# Antibody replacements against a Spo0E family protein

The target is an aspartyl-phosphate phosphatase Spo0E family protein from Paenibacillus.

Target sequence: MENLNAPKDIHNLNAPEDIHNQIQALLVDLEELRSQMEKLGSELGMLSEEVLEVSQRLDVKINEYILLTKQLKDIKNRLPK

Starting antibody Fv, each chain numbered sequentially: VH: QVQLVQSGAEVKKPGSSVKVSCKASGGSISDLLISWVRQAPGQGLEWMGWIVDFLRVTNYAQKFQGRVIITADESSNTAYMELNSLKSEDTAVYYCAKELESDNPDLPPINNQGFDIWGQGTMVTVSS VL: DIVLTQTPLSLPVSLGDQASISCRSSQSLLYRKGDNYLHWYLQKPGQSPKLLIYKASNRASGVPDRFSGSGSGTDFTLKISRVEAEDLGVYFCSQSLQLSSITFGAGTKLELK

The predicted pose of the binder on its target:
Amino acid sequence: MENLNAPKDIHNLNAPEDIHNQIQALLVDLEELRSQMEKLGSELGMLSEEVLEVSQRLDVKINEYILLTKQLKDIKNRLPK
Amino acid sequence: QVQLVQSGAEVKKPGSSVKVSCKASGGSISDLLISWVRQAPGQGLEWMGWIVDFLRVTNYAQKFQGRVIITADESSNTAYMELNSLKSEDTAVYYCAKELESDNPDLPPINNQGFDIWGQGTMVTVSS
Amino acid sequence: DIVLTQTPLSLPVSLGDQASISCRSSQSLLYRKGDNYLHWYLQKPGQSPKLLIYKASNRASGVPDRFSGSGSGTDFTLKISRVEAEDLGVYFCSQSLQLSSITFGAGTKLELK
């Protein structure tokens, strides 16, 4: 679990502005993890334990991103037409 | 199919600003990753930044950080790129382009794909 | 930034020739043994770029099957099996592995002998 500006309590995701802030933080984390994976891969090989660990953390963040964007889309689709 | 239509050519003085528009049709600009790319005369392509409006996410190339502002307006279905403190080397054709959507409809935008639809380009000339 | 080096910078051809254009990346564009985030564009004179190939080998919609892309990691090739007049112009490779630093090759001009 990363602690760089960790997302606030996810149970408070009632406002779209909070979802946007979490998405912004996740995208920063995703870019950092991709950079770490590339660096470790070039230094230690793409099958190294270090790369695999970063890859698992990346998967967690990607799934959070997918979930949050779906929540935001659902909110947008429920607005009065 | 999405189409992107840009505002017309501009002539600007050094030190001024330009704001280029990119109007979408055939889809909502808010749902797209819209990128801005420029091309100086006789030169290659240079990425400036992108926006995904419904996510409220922008990203700028380091070279342009602090000078470029990319925005979108859902009501007019238009994206904008503003470049400040213009210099003669900013003379270029400015393009907007959208990211190719993922084959998986459940995936959100920002999929590291190429740009499949481009605007026609806007020539910006900076001269004293 | 990831540097993309295209060769040749100019490629004179006759119509009907096979053409081959190389793009080399300063670092691997292969993500997790899956996709290569390398794309190819054609820019005809006076026109906007047009996407030809995305993720190294996938033809974009409407692109004729005489265009093919191949390669992985750092070395990529665009091939045109039989050059037609409408294929003339400048070809660019581009990478999107790092969304904060999208870059393009310098271009390869495909032109008649």

All structures and binding outcomes here are computed predictions, not measurements.

## The heavy loops and light CDR3

Heavy Leu55 and Pro108 both touch target Tyr65 and Thr69, the proline also meets target Ile66, and light Ser28 grazes target Glu38. What is the predicted binding outcome of heavy L55D and P108R with light S28V?

A large reduction. No reliable binding pose emerges, perhaps because new charges are costly to bury against this largely nonpolar patch. The starting design remains the baseline.

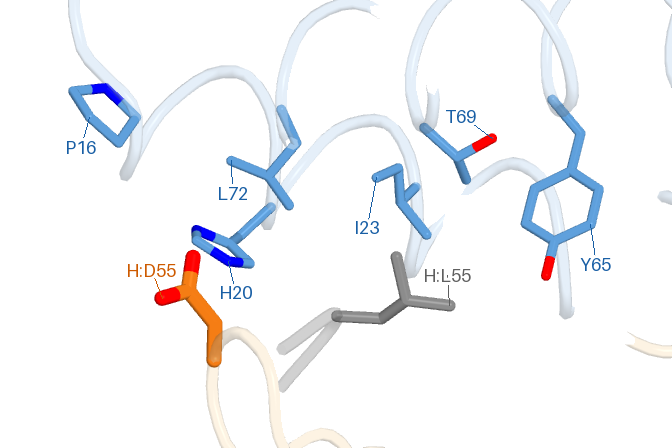
Heavy L55D overlaid on the earlier pose, with the old side chain gray, the new one orange, and target Pro16, His20, Ile23, Tyr65, Thr69 and Leu72 blue. In every panel, a dashed line is a polar contact in that particular model; the discussion ignores those that don't recur across predictions.

Neither heavy Asp106 nor light Ile102 consistently touches the target. Does a candidate with heavy D106F and light I102L lose affinity?

No, it gains predicted affinity and becomes the baseline. Heavy Phe106 lies against target Thr69, Lys70 and Lys73, while light Leu102 stays out of contact. A ring suits the hydrocarbon stems of lysines, though removing the aspartate or changing the light chain could also explain the gain.

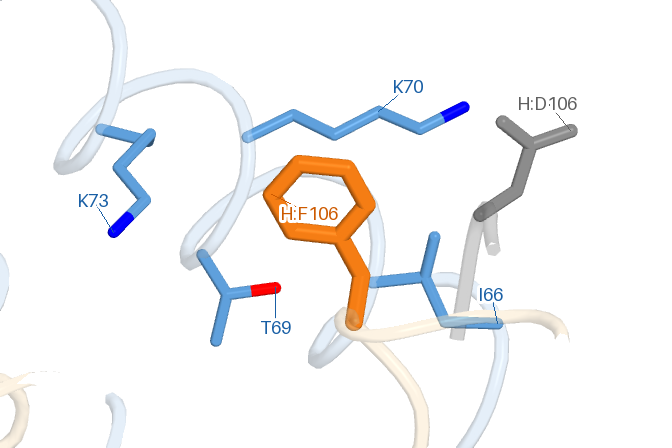
Heavy D106F overlaid on the new pose, with target Ile66, Thr69, Lys70 and Lys73.

Heavy Asn59 has no regular partner, and light Leu99 rests against target Glu31. Is the candidate with heavy N59G and light L99H a stronger binder?

No, it is predicted to be far weaker. It cannot be placed reliably. Glycine may loosen heavy CDR2, or histidine may fit less well than leucine.

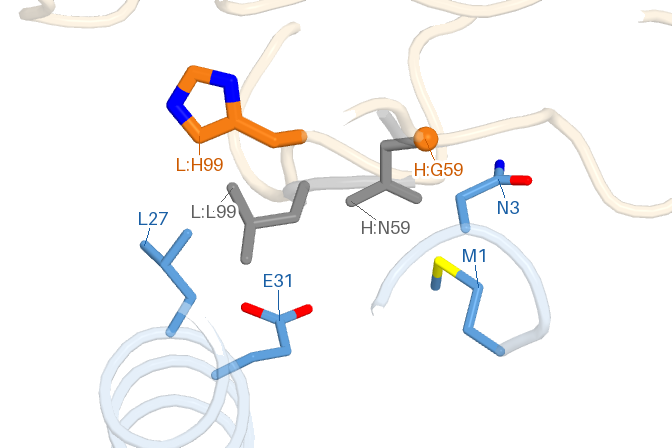
Light L99H and heavy N59G on the earlier pose, with target Met1, Asn3, Leu27 and Glu31.

Heavy Phe54 lies against target Leu72, Lys73 and Lys76, while heavy Asn59 has no lasting contact. Do heavy F54E and N59L reduce the binder's hold?

Yes, the predicted hold is greatly reduced. The pose becomes uncertain. Glutamate might seem suited to nearby lysines, but it probably cannot replace the ring's nonpolar surface.

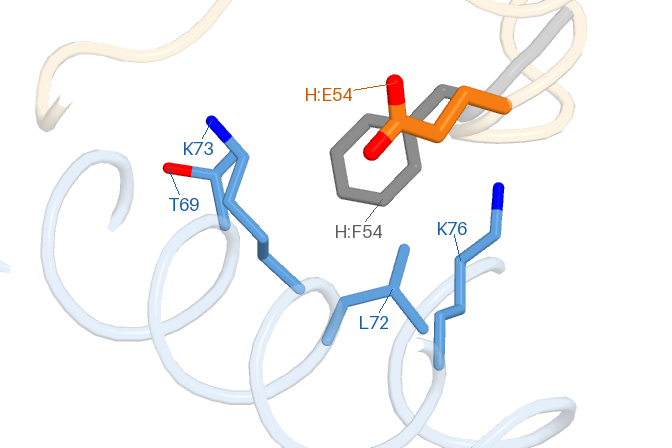
Heavy F54E with target Thr69, Leu72, Lys73 and Lys76.

Heavy Arg56 forms a salt bridge with target Glu17, touches target His20 and has a backbone hydrogen bond with target Gln24. Does heavy R56F, combined with heavy F54A at the same leucine and lysine patch, give tighter binding than the baseline?

No, modelled binding is far less tight. No dependable pose appears, plausibly because the candidate gives up a well-seated ring and a salt bridge together.

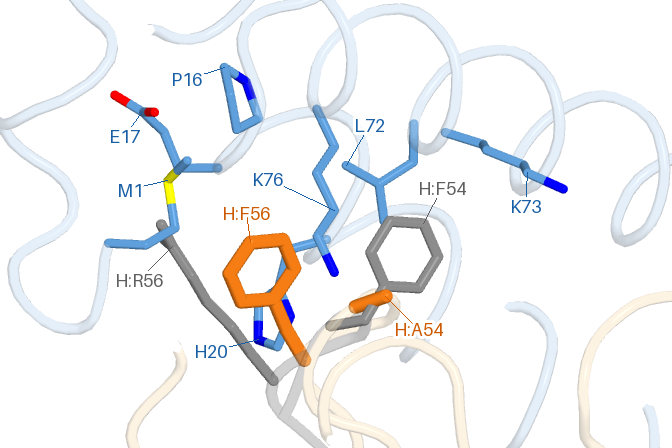
Heavy R56F and F54A with target Met1, Pro16, Glu17, His20, Leu72, Lys73 and Lys76.

Heavy Phe106 covers target Thr69, Lys70 and Lys73, while light Ser100 now lacks a regular partner. What is the outcome of heavy F106G with light S100R?

No meaningful shift in predicted binding, so the baseline stays. Neither new residue engages the target. However, heavy Leu55 regains target Tyr65 and Thr69, and heavy Pro108 meets target Ile66, which may offset the missing ring and other lost contacts.

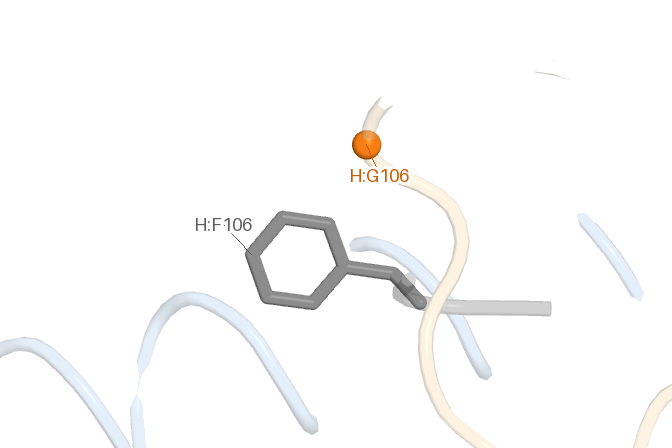
Heavy F106G on the new pose, with no target residue near enough to draw.

Heavy Arg56 engages target Glu17, His20 and Gln24, heavy Asn59 is unengaged, and heavy Leu107 brushes target Tyr65 and Ile66. Does a candidate with heavy R56F, N59R and L107I lose affinity?

Yes, much predicted affinity is lost. No trustworthy pose shows why. A rigid ring may fit poorly at heavy position 56, though the other replacements could be responsible.

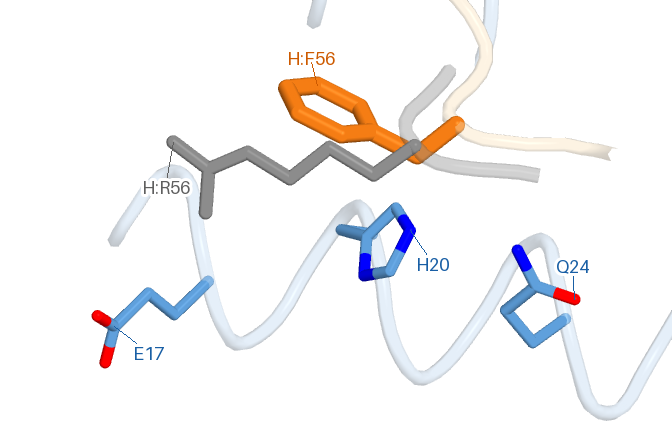
Heavy R56F with target Glu17, His20 and Gln24.

Heavy Arg56 and Leu107 have those same contacts, while heavy Val52 and Asn111 have none that persist. Is the candidate with heavy V52N, R56G, L107Y and N111Q a stronger binder?

Yes, it is predicted to be stronger, and it becomes the baseline. Heavy Tyr107 meets target Thr69, and heavy Pro108 gains a backbone hydrogen bond with target Tyr65. Heavy Gly56 only skims target His20 and Gln24, heavy Gln111 grazes target Arg34, and heavy Asn52 stays clear. Better seating of heavy CDR3 may outweigh the lost salt bridge, but no single replacement can take the credit.

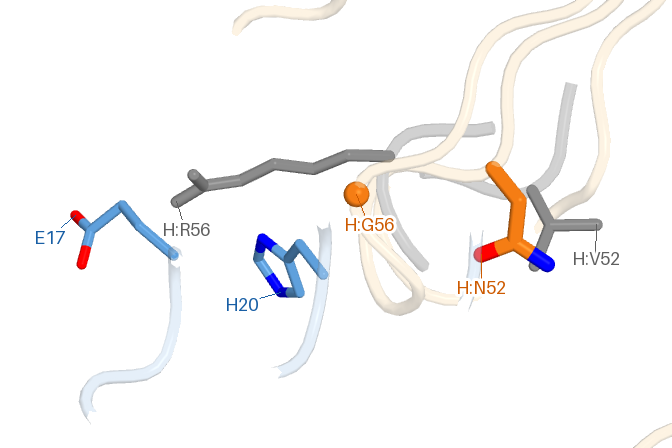
Heavy R56G and V52N with target Glu17 and His20.

## Heavy CDR2, the CDR3 prolines and the light loops

Heavy Leu55 now touches target Ile23, heavy Pro109 brushes target Tyr65, and light Leu99 meets target Leu27 and Glu31. Do heavy L55Y and P109V with light L99Y loosen the hold?

Yes, the computed hold is far weaker. The complex has no convincing arrangement. The tyrosines may crowd the interface, and losing proline may alter the loop's shape.

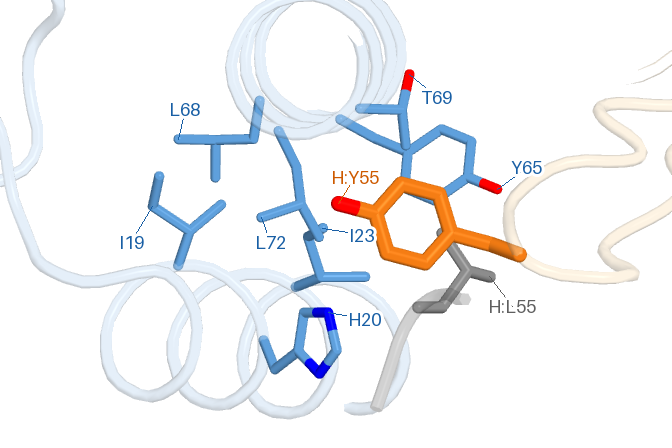
Heavy L55Y with target Ile19, His20, Ile23, Tyr65, Leu68, Thr69 and Leu72.

Heavy Asp31 pairs with target Lys76, heavy Leu55 touches target Ile23, heavy Asn59 grazes target Gln24, and light Tyr31 leans on target Arg34. Do heavy D31S, L55K and N59G with light Y31W tighten binding?

No, binding is expected to be much looser. No reliable pose is found. Lysine in a nonpolar site is one plausible cause, and the missing salt bridge is another.

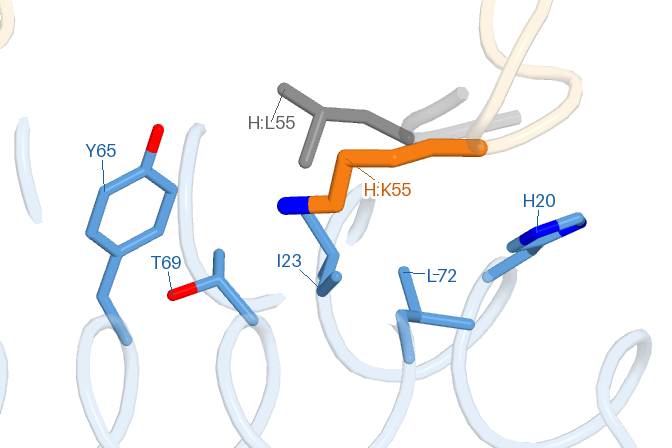
Heavy L55K on the earlier pose, with target His20, Ile23, Tyr65, Thr69 and Leu72.

Heavy Phe54 covers target Leu72, Lys73 and Lys76, and heavy Pro108 touches target Thr69. They also make backbone hydrogen bonds with target His20 and Tyr65, respectively. What is the outcome of heavy F54Y and P108S?

A large reduction in predicted binding. Heavy Tyr54 hydrogen-bonds to the backbone of target Lys73 but leaves target Leu72 and His20. Heavy Ser108 disengages, and heavy Asp31 loses its salt bridge. The new polar contact apparently cannot repay these losses.

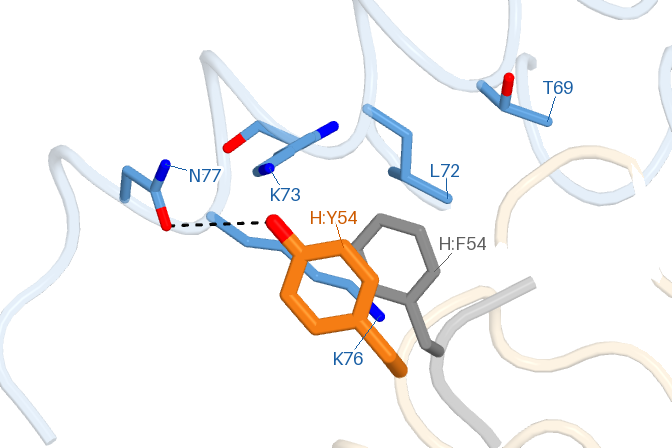
Heavy F54Y with target Thr69, Leu72, Lys73, Lys76 and Asn77.

Light Arg32 touches target Met37 and Leu58, hydrogen-bonds to target Ser55 and forms a salt bridge with target Asp59. Light Leu99 meets target Leu27 and Glu31. Does a candidate with light R32Y and L99Y lose affinity?

Yes, predicted affinity is lost. Light Tyr32 keeps the arginine's neighbors and adds target Ile62, while light Tyr99 reaches target Leu30, Glu31 and Arg34. However, the salt bridge becomes a hydrogen bond. Arginine's charge and reach may suit this site better, even though light Lys33 takes over the pairing with target Asp59.

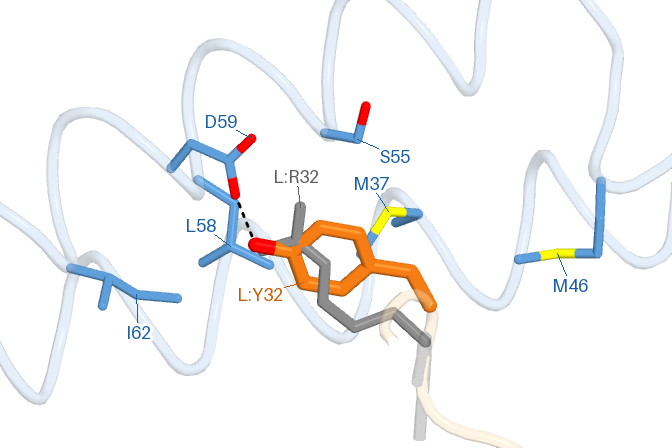
Light R32Y with target Met37, Met46, Ser55, Leu58, Asp59 and Ile62.

Heavy Pro109 only skims target Tyr65, as light Ser28 does target Glu38. Is the candidate with heavy P109D and light S28D a stronger binder?

No, it is modelled as far weaker. Heavy Asp109 finds no partner, light Asp28 still grazes target Glu38, and heavy Pro108 loses its hydrogen bond with target Tyr65. Heavy Pro109 may matter by shaping the loop, and the neighboring acids may also repel.

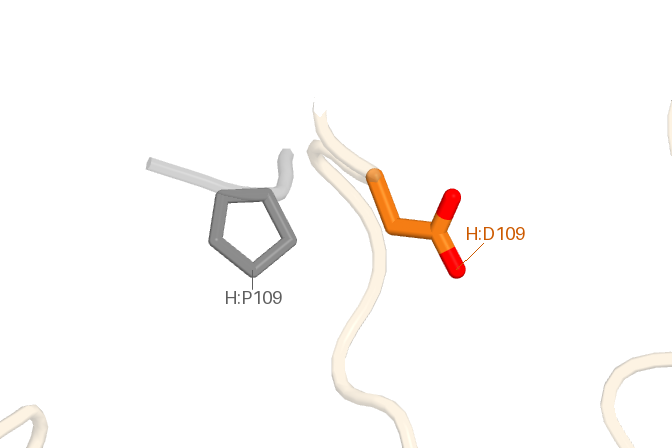
Heavy P109D, with no target residue near enough to draw.

## Around target His20 and Thr69

Heavy Gly56 brushes target His20 and Gln24, while heavy Ser28 and Asn112 lack regular partners. Do heavy S28D, G56R and N112Q reduce the hold?

No, the predicted hold becomes firmer, making this candidate the baseline. Heavy Arg56 rests against target His20, while heavy Asp28 and Gln112 stay out of contact. The pose shifts, giving heavy Phe54, Leu55 and Phe106 backbone hydrogen bonds with target Lys76, His20 and Thr69, respectively. This reseating may explain the gain, although some earlier contacts disappear.

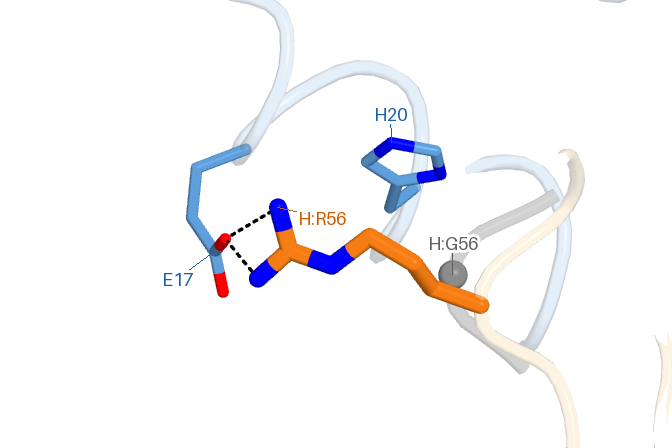
Heavy G56R with target Glu17 and His20.

Heavy Phe106 now spans target Ile66, Thr69, Lys70 and Lys73, and light Gln98 touches target Arg34. Does the candidate with heavy F106G and light Q98L bind more tightly than the baseline?

No, far less tightly in the prediction. Heavy Gly106 merely grazes target Lys73, and light Leu98 meets target Glu31. Since an earlier candidate tolerates this glycine, either the ring matters more in the shifted pose or the light replacement is costly.

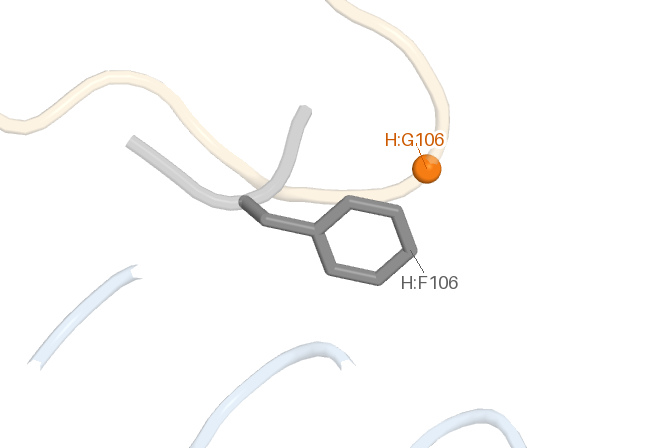
Heavy F106G on the new pose, with no target residue close enough to show.

Heavy Arg56 touches target His20, and heavy Tyr107 touches target Ile62. What is the outcome of heavy R56G and Y107L?

No meaningful shift in computed binding, and the baseline stays. Both new residues make only glancing contact, while heavy Ser30 and Glu74 pick up target Lys76. Neither old side chain seems essential, perhaps because other contacts compensate.

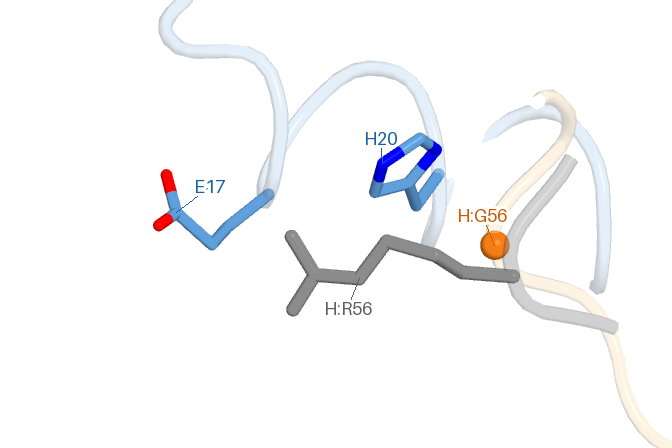
Heavy R56G with target Glu17 and His20.

Heavy Arg56 rests on target His20, and light Leu97 skims target Arg34 and Glu38. Does a candidate with heavy R56P and light L97E lose affinity?

Yes, predicted affinity falls sharply. Heavy Pro56 and light Glu97 make backbone hydrogen bonds with target Gln24 and Arg34, respectively, but the pose shifts and heavy Phe54 and Phe106 lose theirs. Repulsion between light Glu97 and nearby target Glu38 may contribute, as may proline's rigidity.

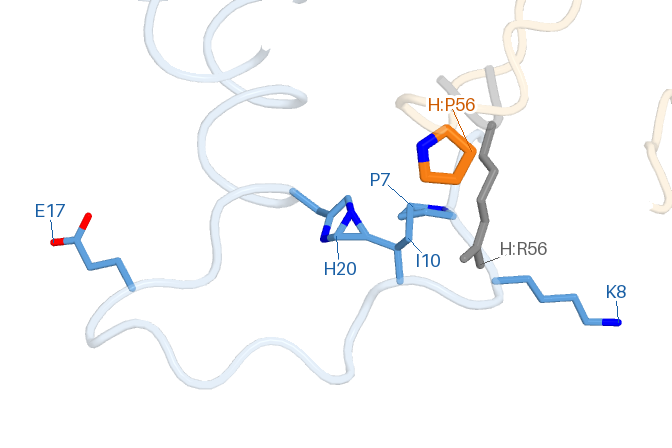
Heavy R56P with target Pro7, Lys8, Ile10, Glu17 and His20.

Heavy Leu55 engages target His20 and Ile23, while heavy Phe106 covers target Ile66, Thr69, Lys70 and Lys73. Is the candidate with heavy L55N and F106H a stronger binder?

No, it is predicted to be much weaker. Its placement is uncertain. Both replacements add polarity where nonpolar contact probably helps.

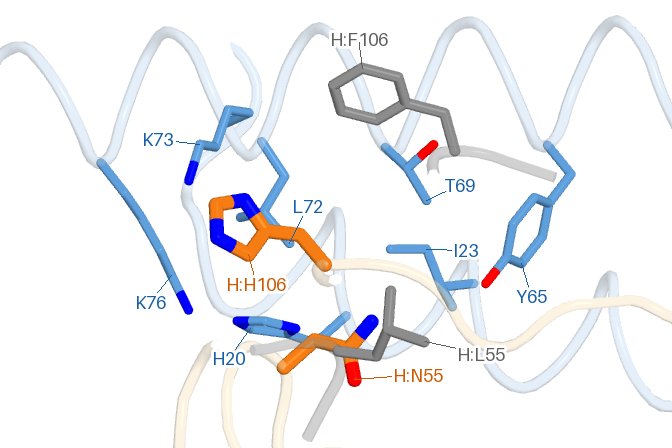
Heavy F106H and L55N on the earlier pose, with target His20, Ile23, Tyr65, Thr69, Leu72, Lys73 and Lys76.

## The whole interface

The best design carries heavy S28D, V52N, D106F, L107Y, N111Q and N112Q with light I102L. Its interface is modelled with confidence, and its predicted binding is far better than the starting design's.

Final sequence: VH: QVQLVQSGAEVKKPGSSVKVSCKASGGDISDLLISWVRQAPGQGLEWMGWINDFLRVTNYAQKFQGRVIITADESSNTAYMELNSLKSEDTAVYYCAKELESDNPFYPPIQQQGFDIWGQGTMVTVSS VL: DIVLTQTPLSLPVSLGDQASISCRSSQSLLYRKGDNYLHWYLQKPGQSPKLLIYKASNRASGVPDRFSGSGSGTDFTLKISRVEAEDLGVYFCSQSLQLSSLTFGAGTKLELK

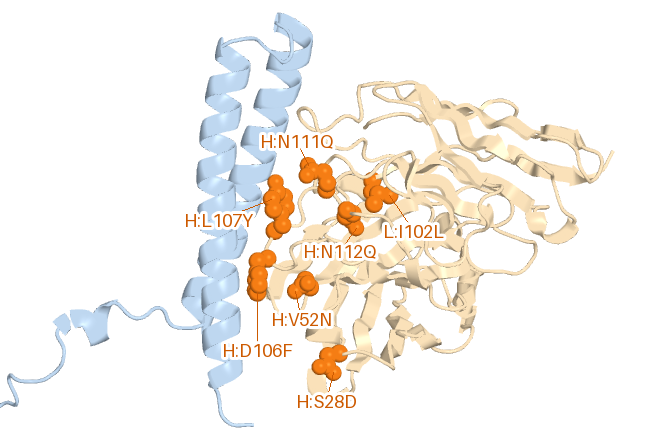
The final complex, with the target pale blue, the binder pale orange and side chains that differ from the start as orange spheres.

The predictions favor nonpolar contact along the target's helices. In heavy CDR2, that means Phe54 against target Leu72, Lys73 and Lys76, Leu55 against target Ile23, and Val57 against target Leu27. In heavy CDR3, Pro108, Pro109 and Ile110 together cover target Leu27, Leu30, Ile62 and Tyr65. Heavy Phe106 adds a ring near target Thr69, though its value may depend on the pose.

On the light chain, they favor keeping positively charged Arg32 beside target Ser55 and Asp59, with light Tyr31, Gln98 and Leu99 along target Glu31, Arg34 and Met37. There is more freedom at heavy position 56, which accepts arginine or glycine, and heavy position 107, which accepts tyrosine or leucine.

They disfavor polar or bulkier residues at heavy Leu55, replacing heavy Phe54 or the prolines at heavy 108 and 109, and acids near target Glu38. Because every candidate combines replacements, these preferences for individual positions remain inferences.